# Changing a minibinder against a universal stress protein

A tryptophan sits on a strand at one side of the binding site on this universal stress protein from Flavobacteriaceae. Nearby lies a leucine-rich strand, flanked by helices bearing lysines, glutamates and histidines.

Target sequence: MKNILIPIEFNSNEQKLIDQGIKLAEQFNSKIWLVHIAAPEPDFVPYIGGSDPNNERERRALELKKEHKILQDYSHTINNKGVNASSLLVQGPTVETLLFEVEKLHIDLIIMGNNKHSFIYKVFLESVSNEIVKKSKIPVLLVPLES

Starting 63-residue minibinder: MSAVVAADYENDIKWYVLLDDDDDSAAYSRLGPGDTLIFPDDLADFEEVEDENGRVRYRPKKR

Modelled complex:
Amino acid sequence: MKNILIPIEFNSNEQKLIDQGIKLAEQFNSKIWLVHIAAPEPDFVPYIGGSDPNNERERRALELKKEHKILQDYSHTINNKGVNASSLLVQGPTVETLLFEVEKLHIDLIIMGNNKHSFIYKVFLESVSNEIVKKSKIPVLLVPLES
Amino acid sequence: MSAVVAADYENDIKWYVLLDDDDDSAAYSRLGPGDTLIFPDDLADFEEVEDENGRVRYRPKKR
């Protein structure tokens, strides 16, 4: 196991995923790839409130930069524990883009969260994690998350 | 098999693009589908390549 991918969505439970990745990476001498997949830029819709599309693009760029910097802080913390880690930002449809990164980075394992509260609502059956489990050609480790 | 995979490998838009301290805002505002941004301290796992326009891009090493 050489390459572990952990998709990060900044939803407050990322450290649990990272902790599992570290445990495995220490055993197998693996590299951890932290990847944030930003949703595609939405179509422009004119606003009666006068929002400028260039200002919205700049605001989005600042958000992406902020998220990428947070991701780098995570990978630096992992590196300080002696585990090789990198931080990648990519824009695209979440499932398709994730599977592309899996192939291009030669990923051996995906670590994703499994929110148990989603089982109360049918929405969980259509979540990103469910789609990845159905479509992945490599092992997927589902980490139980508390809400 | 996504819409991006339909392009041939020579026109693969999934390049890895290095952030520059002076140009990072432009990189985030111009982030196109398939381009992946990397920090300078990630370069050890990437090799430099040149695209058809002579621009420097990156791709993962085979390790």

All structures and binding outcomes here are computational predictions, not experimental measurements. Each mutant made one change to the parent, meaning the best binder up to that point.

## 1. Gly32 to Lys

Gly32, in a binder loop, only grazed the target's Gln91. The mutant was flagged as probably far tighter than the starting design and became the parent. Lysine also only grazed Gln91, but binder Tyr9 gained a hydrogen bond to target Thr97, and binder Tyr16 packed on target Glu101. The benefit may therefore have been indirect.

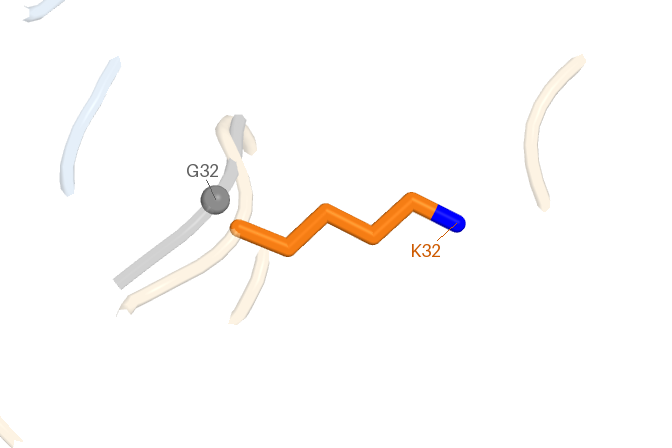
Gly32 to Lys, with the old residue gray and the new one orange; target residues, blue in the close-ups, are too distant to appear here. The close-ups each come from a single predicted structure, whose polar contacts are dashed; the text follows the consensus of the predictions, so the two can differ.

## 2. Leu31 to Ile

The binder's loop residue Leu31 lay against target Val90 and Gln91, hydrogen-bonding to the latter through the backbone. The binder with isoleucine was a far weaker predicted hit. The local packing survived, but that hydrogen bond went, as did binder Tyr16's packing on target Glu101. Branching nearer the backbone may have distorted the loop.

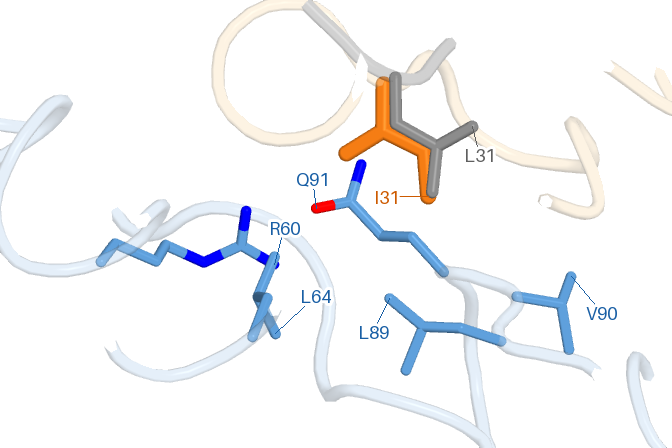
Leu31 to Ile beside target Leu89, Val90 and Gln91.

## 3. Glu10 to Tyr

Glu10, on the binder's first helix, had no steady contact with the target. Predicted affinity after the change was reduced. Tyrosine just brushed target Phe100, while neighboring binder Tyr9 lost its bond to target Thr97, which suggests a poor exchange.

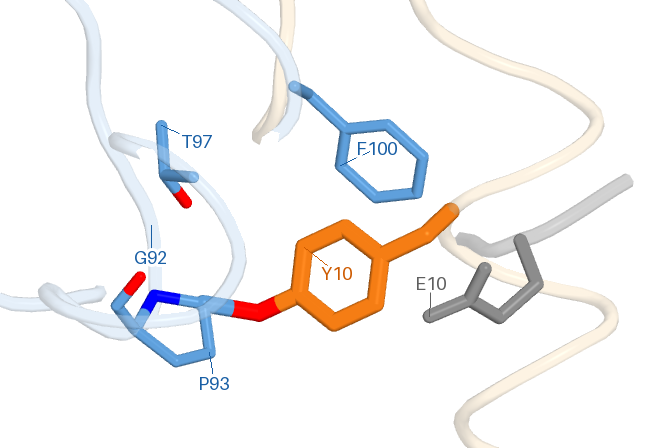
Glu10 to Tyr near target Pro93, Thr97 and Phe100.

## 4. Ile38 to Val

Ile38, on the binder's second strand, rested on target Leu88. Valine was flagged as probably far looser than the parent. The mutant could not be placed reliably on the target. Valine is one carbon shorter and may have left a hydrophobic space underfilled.

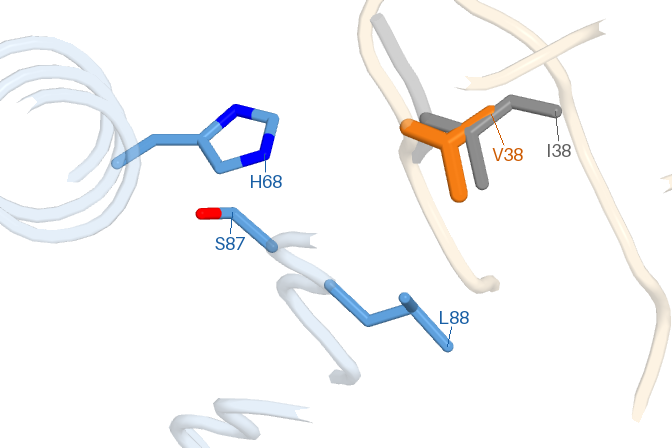
Ile38 to Val near target His68, Ser87 and Leu88.

## 5. Asn11 to Asp

Asn11, on the binder's first helix, made no lasting target contact. The aspartate version was a weaker predicted hit. It made none either, although binder Tyr9 again lost its bond to target Thr97. The contacts gave no direct explanation.

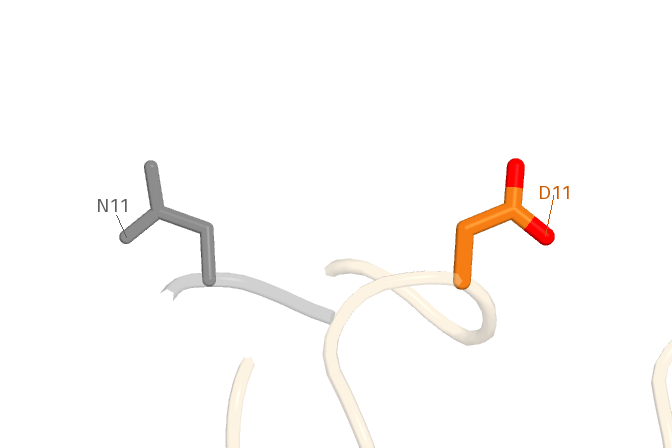
Asn11 to Asp, with the parent laid onto the new pose and no target residue close enough to draw.

## 6. Pro60 to Leu

Pro60, on the binder's fourth strand, sat against target Leu105. Computed affinity fell sharply with leucine, and no dependable pose emerged. Proline's compact ring restrains the backbone, a property that a larger hydrophobic side chain probably could not replace.

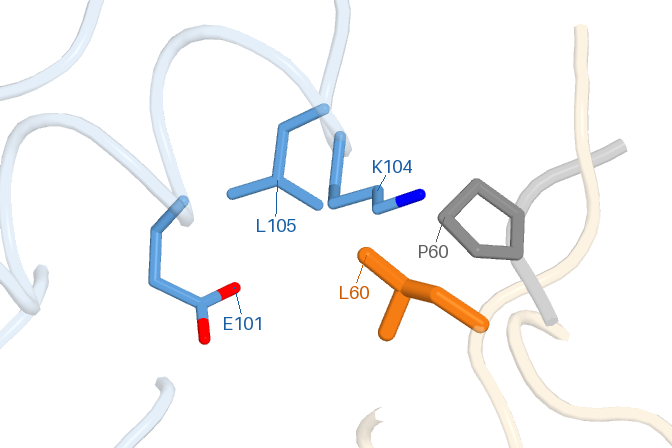
Pro60 to Leu near target Glu101, Lys104 and Leu105.

## 7. Tyr28 to Trp

Tyr28, on the binder's second helix, nestled among target Ala61, Leu64, Lys65, His68 and Leu89, and hydrogen-bonded to His68. The mutant was flagged as probably much looser. Tryptophan touched only Ala61 and Lys65 and lost the hydrogen bond. The pocket apparently suited tyrosine's size and hydroxyl.

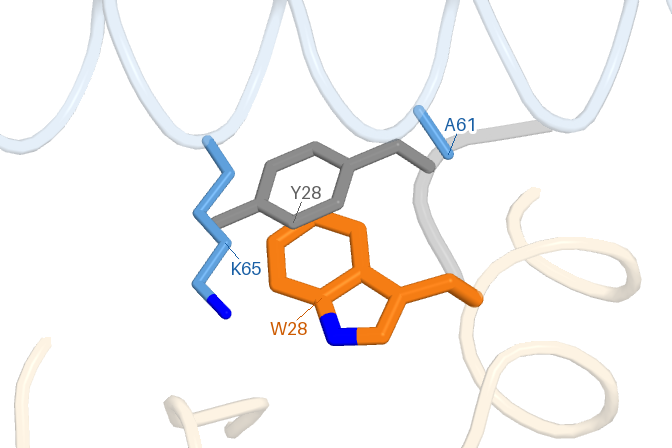
Tyr28 to Trp beside target Ala61 and Lys65, with the parent laid onto the new pose.

## 8. Asp24 to Trp

The binder's loop residue Asp24 was marginally in touch with target Lys65. With tryptophan, the binder was a weaker predicted hit. The new ring packed on target Leu64 and Leu89, but the pose shifted and binder Tyr28 left target Ala61 and Leu64. The two aromatics probably competed for one patch.

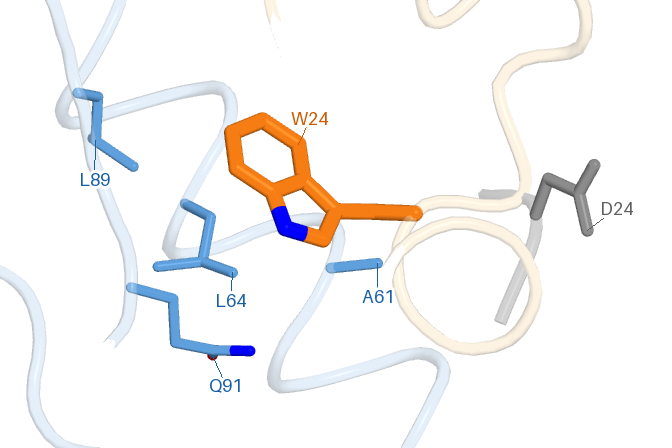
Asp24 to Trp near target Ala61, Leu64, Leu89 and Gln91, with the parent laid onto the new pose.

## 9. Leu37 to Tyr

Leu37, on the binder's second strand, packed on target Leu89 and paired with it backbone to backbone. Modeled affinity was lower with tyrosine. The pairing held and a backbone hydrogen bond to target His68 appeared, but the packing on Leu89 vanished. That greasy contact may have been worth more.

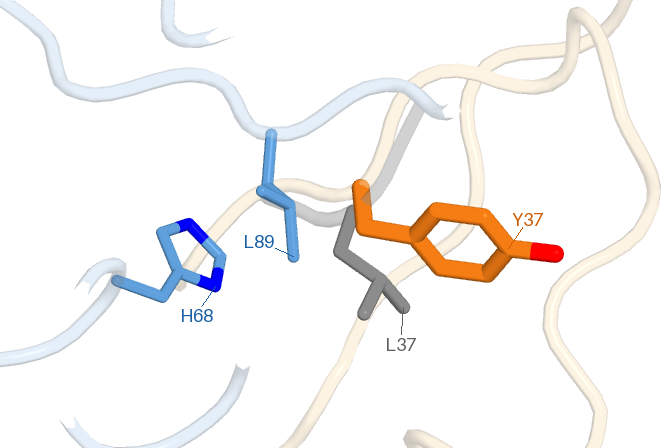
Leu37 to Tyr beside target His68 and Leu89.

## 10. Lys14 to Pro

Lys14, in a binder loop, lay along target Phe100 and Lys104. Proline was flagged as probably far looser. It kept only Lys104, while binder Tyr9 lost its bond to target Thr97 and Tyr16 its packing on target Glu101. Lysine's long hydrocarbon stem likely covered Phe100 in a way that proline could not.

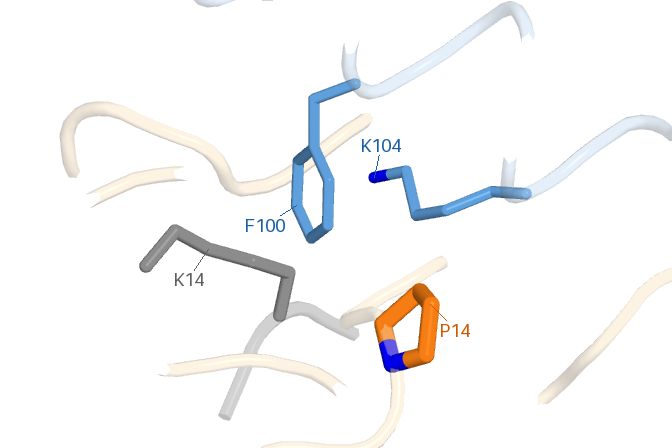
Lys14 to Pro beside target Phe100 and Lys104.

## 11. Phe46 to Tyr

Phe46, on the binder's third strand, leaned on target Trp33. The binder with tyrosine was a much weaker predicted hit. The ring still met Trp33, but contacts rearranged elsewhere, and binder Ile38 came off target Leu88. The added hydroxyl may have been hard to accommodate in nonpolar surroundings.

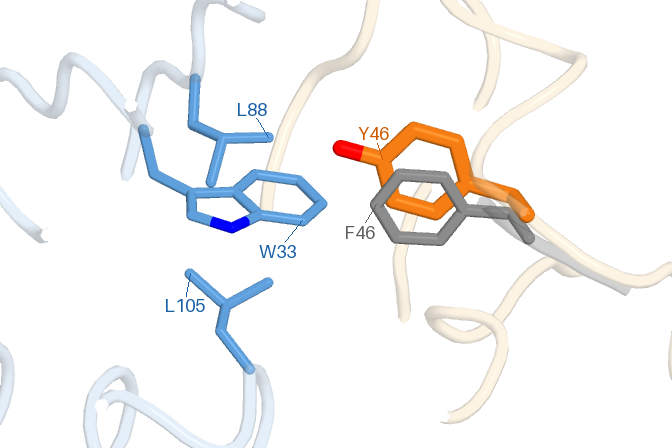
Phe46 to Tyr among target Trp33, Leu88 and Leu105.

## 12. Leu19 to Phe

Leu19, in a binder loop, skimmed target His68. Predicted affinity dropped steeply after the change. Phenylalanine found no steady target contact, and the remaining contacts did little to explain so large a loss.

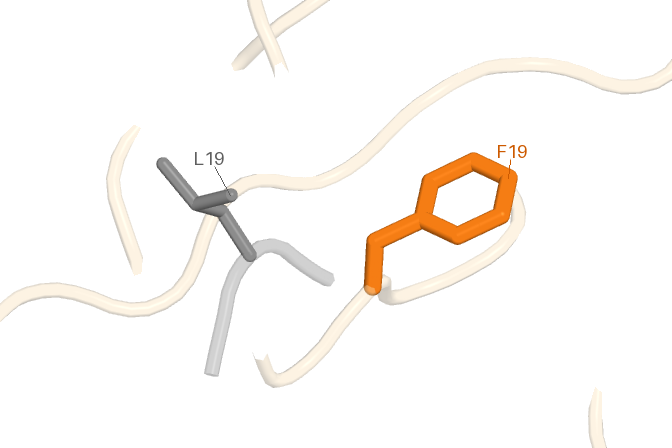
Leu19 to Phe, with the parent laid onto the new pose and no target residue within drawing range.

## 13. Tyr28 to Phe

This change removed the hydroxyl from binder Tyr28, which bonded to target His68 while its ring filled the adjoining pocket. The mutant was flagged as probably far looser, and its placement was uncertain. Since only the hydroxyl differed, that hydrogen bond likely mattered greatly.

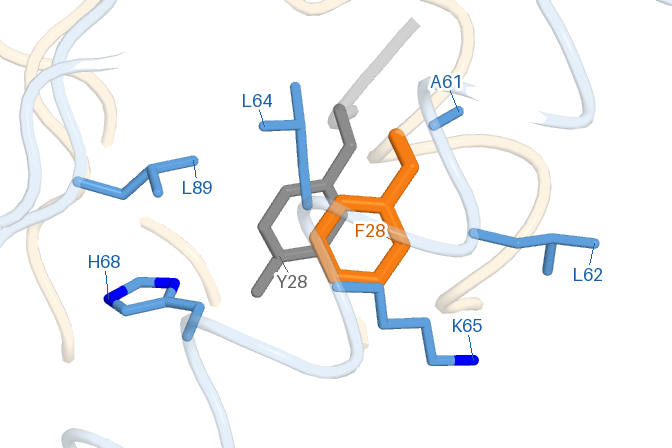
Tyr28 to Phe, laid onto the parent's pose near target Leu64, Lys65, His68 and Leu89.

## 14. Phe39 to Thr

Phe39, in the loop after the binder's second strand, pressed against target His68, Gln72 and Ser87. The binder with threonine was a stronger predicted hit and became the parent, keeping Lys32.

Threonine only brushed His68 and Gln72, and nearby contacts with target His76, Ser86 and Leu88 thinned. However, binder Met1, Val5 and Tyr9 now packed on target Pro40, Pro93 and Thr97, respectively. Removing the bulky ring may have let the binder's first helix settle closer.

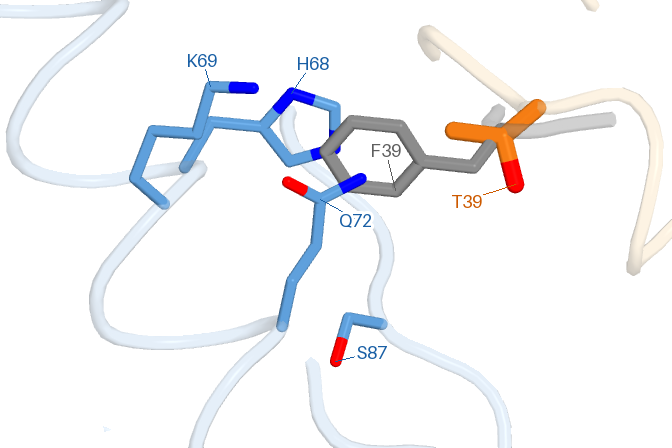
Phe39 to Thr near target His68, Lys69, Gln72 and Ser87.

## 15. Ile38 to Leu

In the new parent, Ile38 scarcely reached target Leu88. Computed affinity was greatly reduced with leucine, and no trustworthy pose was found. Leucine matches isoleucine in size, so shape probably mattered as well as volume.

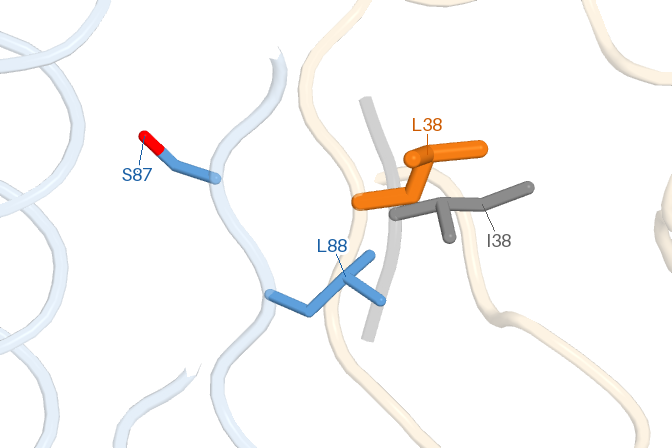
Ile38 to Leu near target Ser87 and Leu88.

## 16. Pro60 to Leu

Binder Pro60 now rested on target Lys104. Leucine was again flagged as probably far looser than the parent. This time it packed on target Trp33 and Leu105, but binder Met1, Val5 and Tyr9 lost their packing on target Pro40, Pro93 and Glu96. Replacing the compact proline may have altered how the whole binder sat.

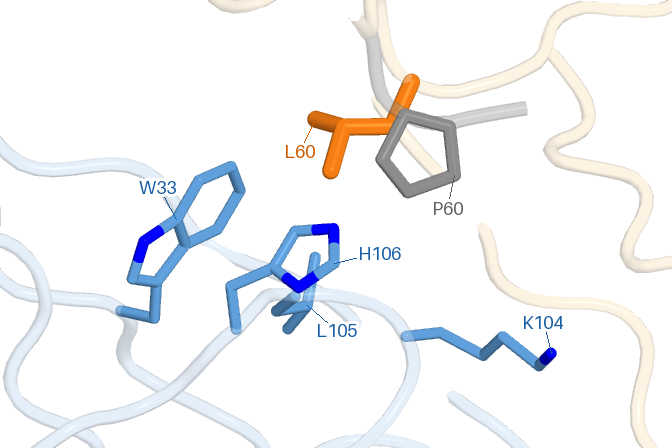
Pro60 to Leu near target Trp33, Lys104, Leu105 and His106.

## 17. Ile38 to Val

Valine was retried at binder Ile38, now only lightly touching target Leu88. The mutant was a far weaker predicted hit, once more without a reliable pose. Such sensitivity at so faint a contact suggests that isoleucine also supported the binder's own fold.

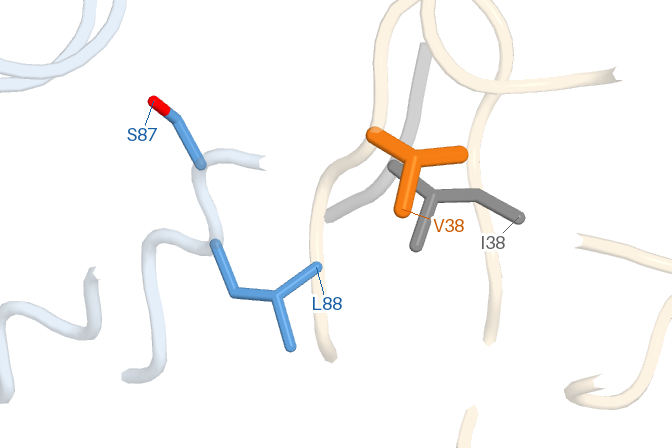
Ile38 to Val near target Ser87 and Leu88.

## 18. Tyr28 to Asp

Binder Tyr28 still occupied its pocket and bonded to target His68. Modeled affinity fell greatly with aspartate, and the pose was unresolved. A short, charged side chain probably supplied neither the ring's packing nor the hydroxyl's reach.

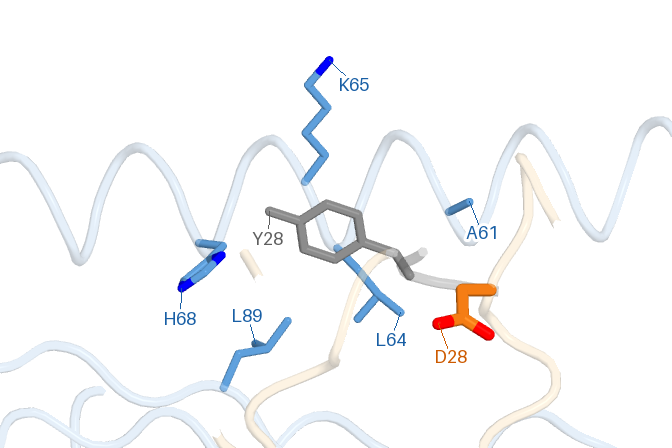
Tyr28 to Asp, laid onto the parent's pose near target Ala61, Leu64, His68 and Leu89.

## 19. Ser29 to Pro

Ser29, on the binder's second helix, grazed target Arg57 and Ala61. Proline was flagged as probably much looser, and the mutant had no convincing placement. Proline lacks a backbone hydrogen-bond donor and may have disrupted the helix that presents Tyr28.

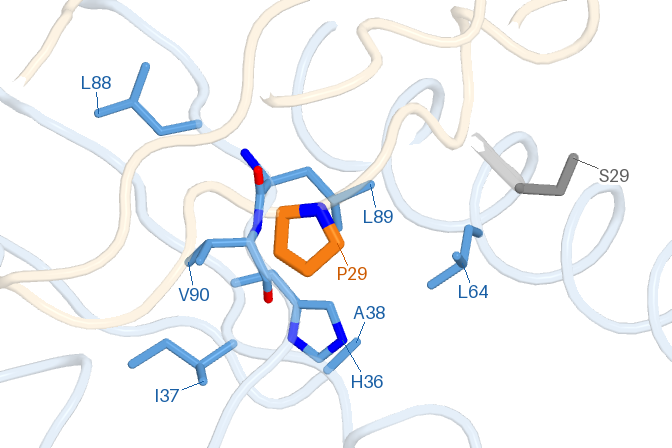
Ser29 to Pro, laid onto the parent's pose near target Leu64, Leu88, Leu89 and Val90.

## The best design and what the target wants

Mutant 14 was best overall, carrying Gly32 to Lys and Phe39 to Thr. It was predicted to bind far better than the starting design, with a confidently modeled interface.

Final sequence: MSAVVAADYENDIKWYVLLDDDDDSAAYSRLKPGDTLITPDDLADFEEVEDENGRVRYRPKKR

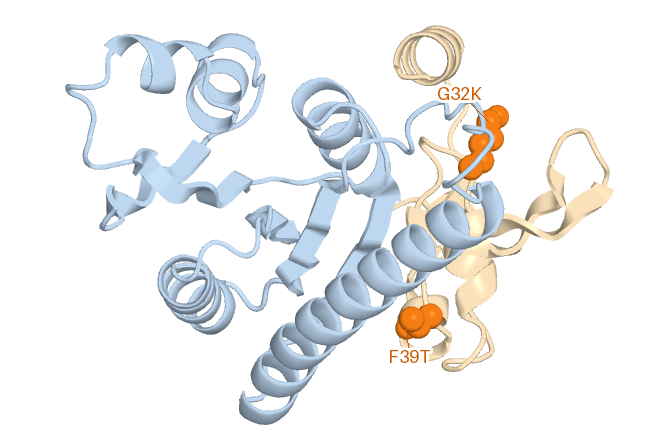
The final complex, with the target pale blue, the binder pale orange and the changed side chains as orange spheres.

The predictions favored tyrosine at binder position 28, with its ring against target Leu64 and Leu89 and its hydroxyl at His68. They also favored a strand paired with target Leu89, carrying leucine at 37 and isoleucine at 38, followed by threonine rather than phenylalanine at 39. Binder Phe46 suited target Trp33, compact Pro60 suited the area around target Lys104, and Lys14 covered target Phe100 while forming a salt bridge to Glu101. The loop at binder positions 31 and 32 did best with leucine and lysine.

Binder Tyr9, Tyr16 and Thr36 added packing and hydrogen bonds at target Thr97 and Glu101, and binder Asp12, Asp22 and Asp45 paired with target lysines, although none of these positions was varied.

The predictions argued against extra aromatic bulk at binder positions 10, 19, 24 and 37, proline at 14 or 29, aspartate at 11, and even the conservative swaps tried at 28, 31, 38 and 46. A new local contact often came at the cost of others, so each change had to be judged across the whole interface.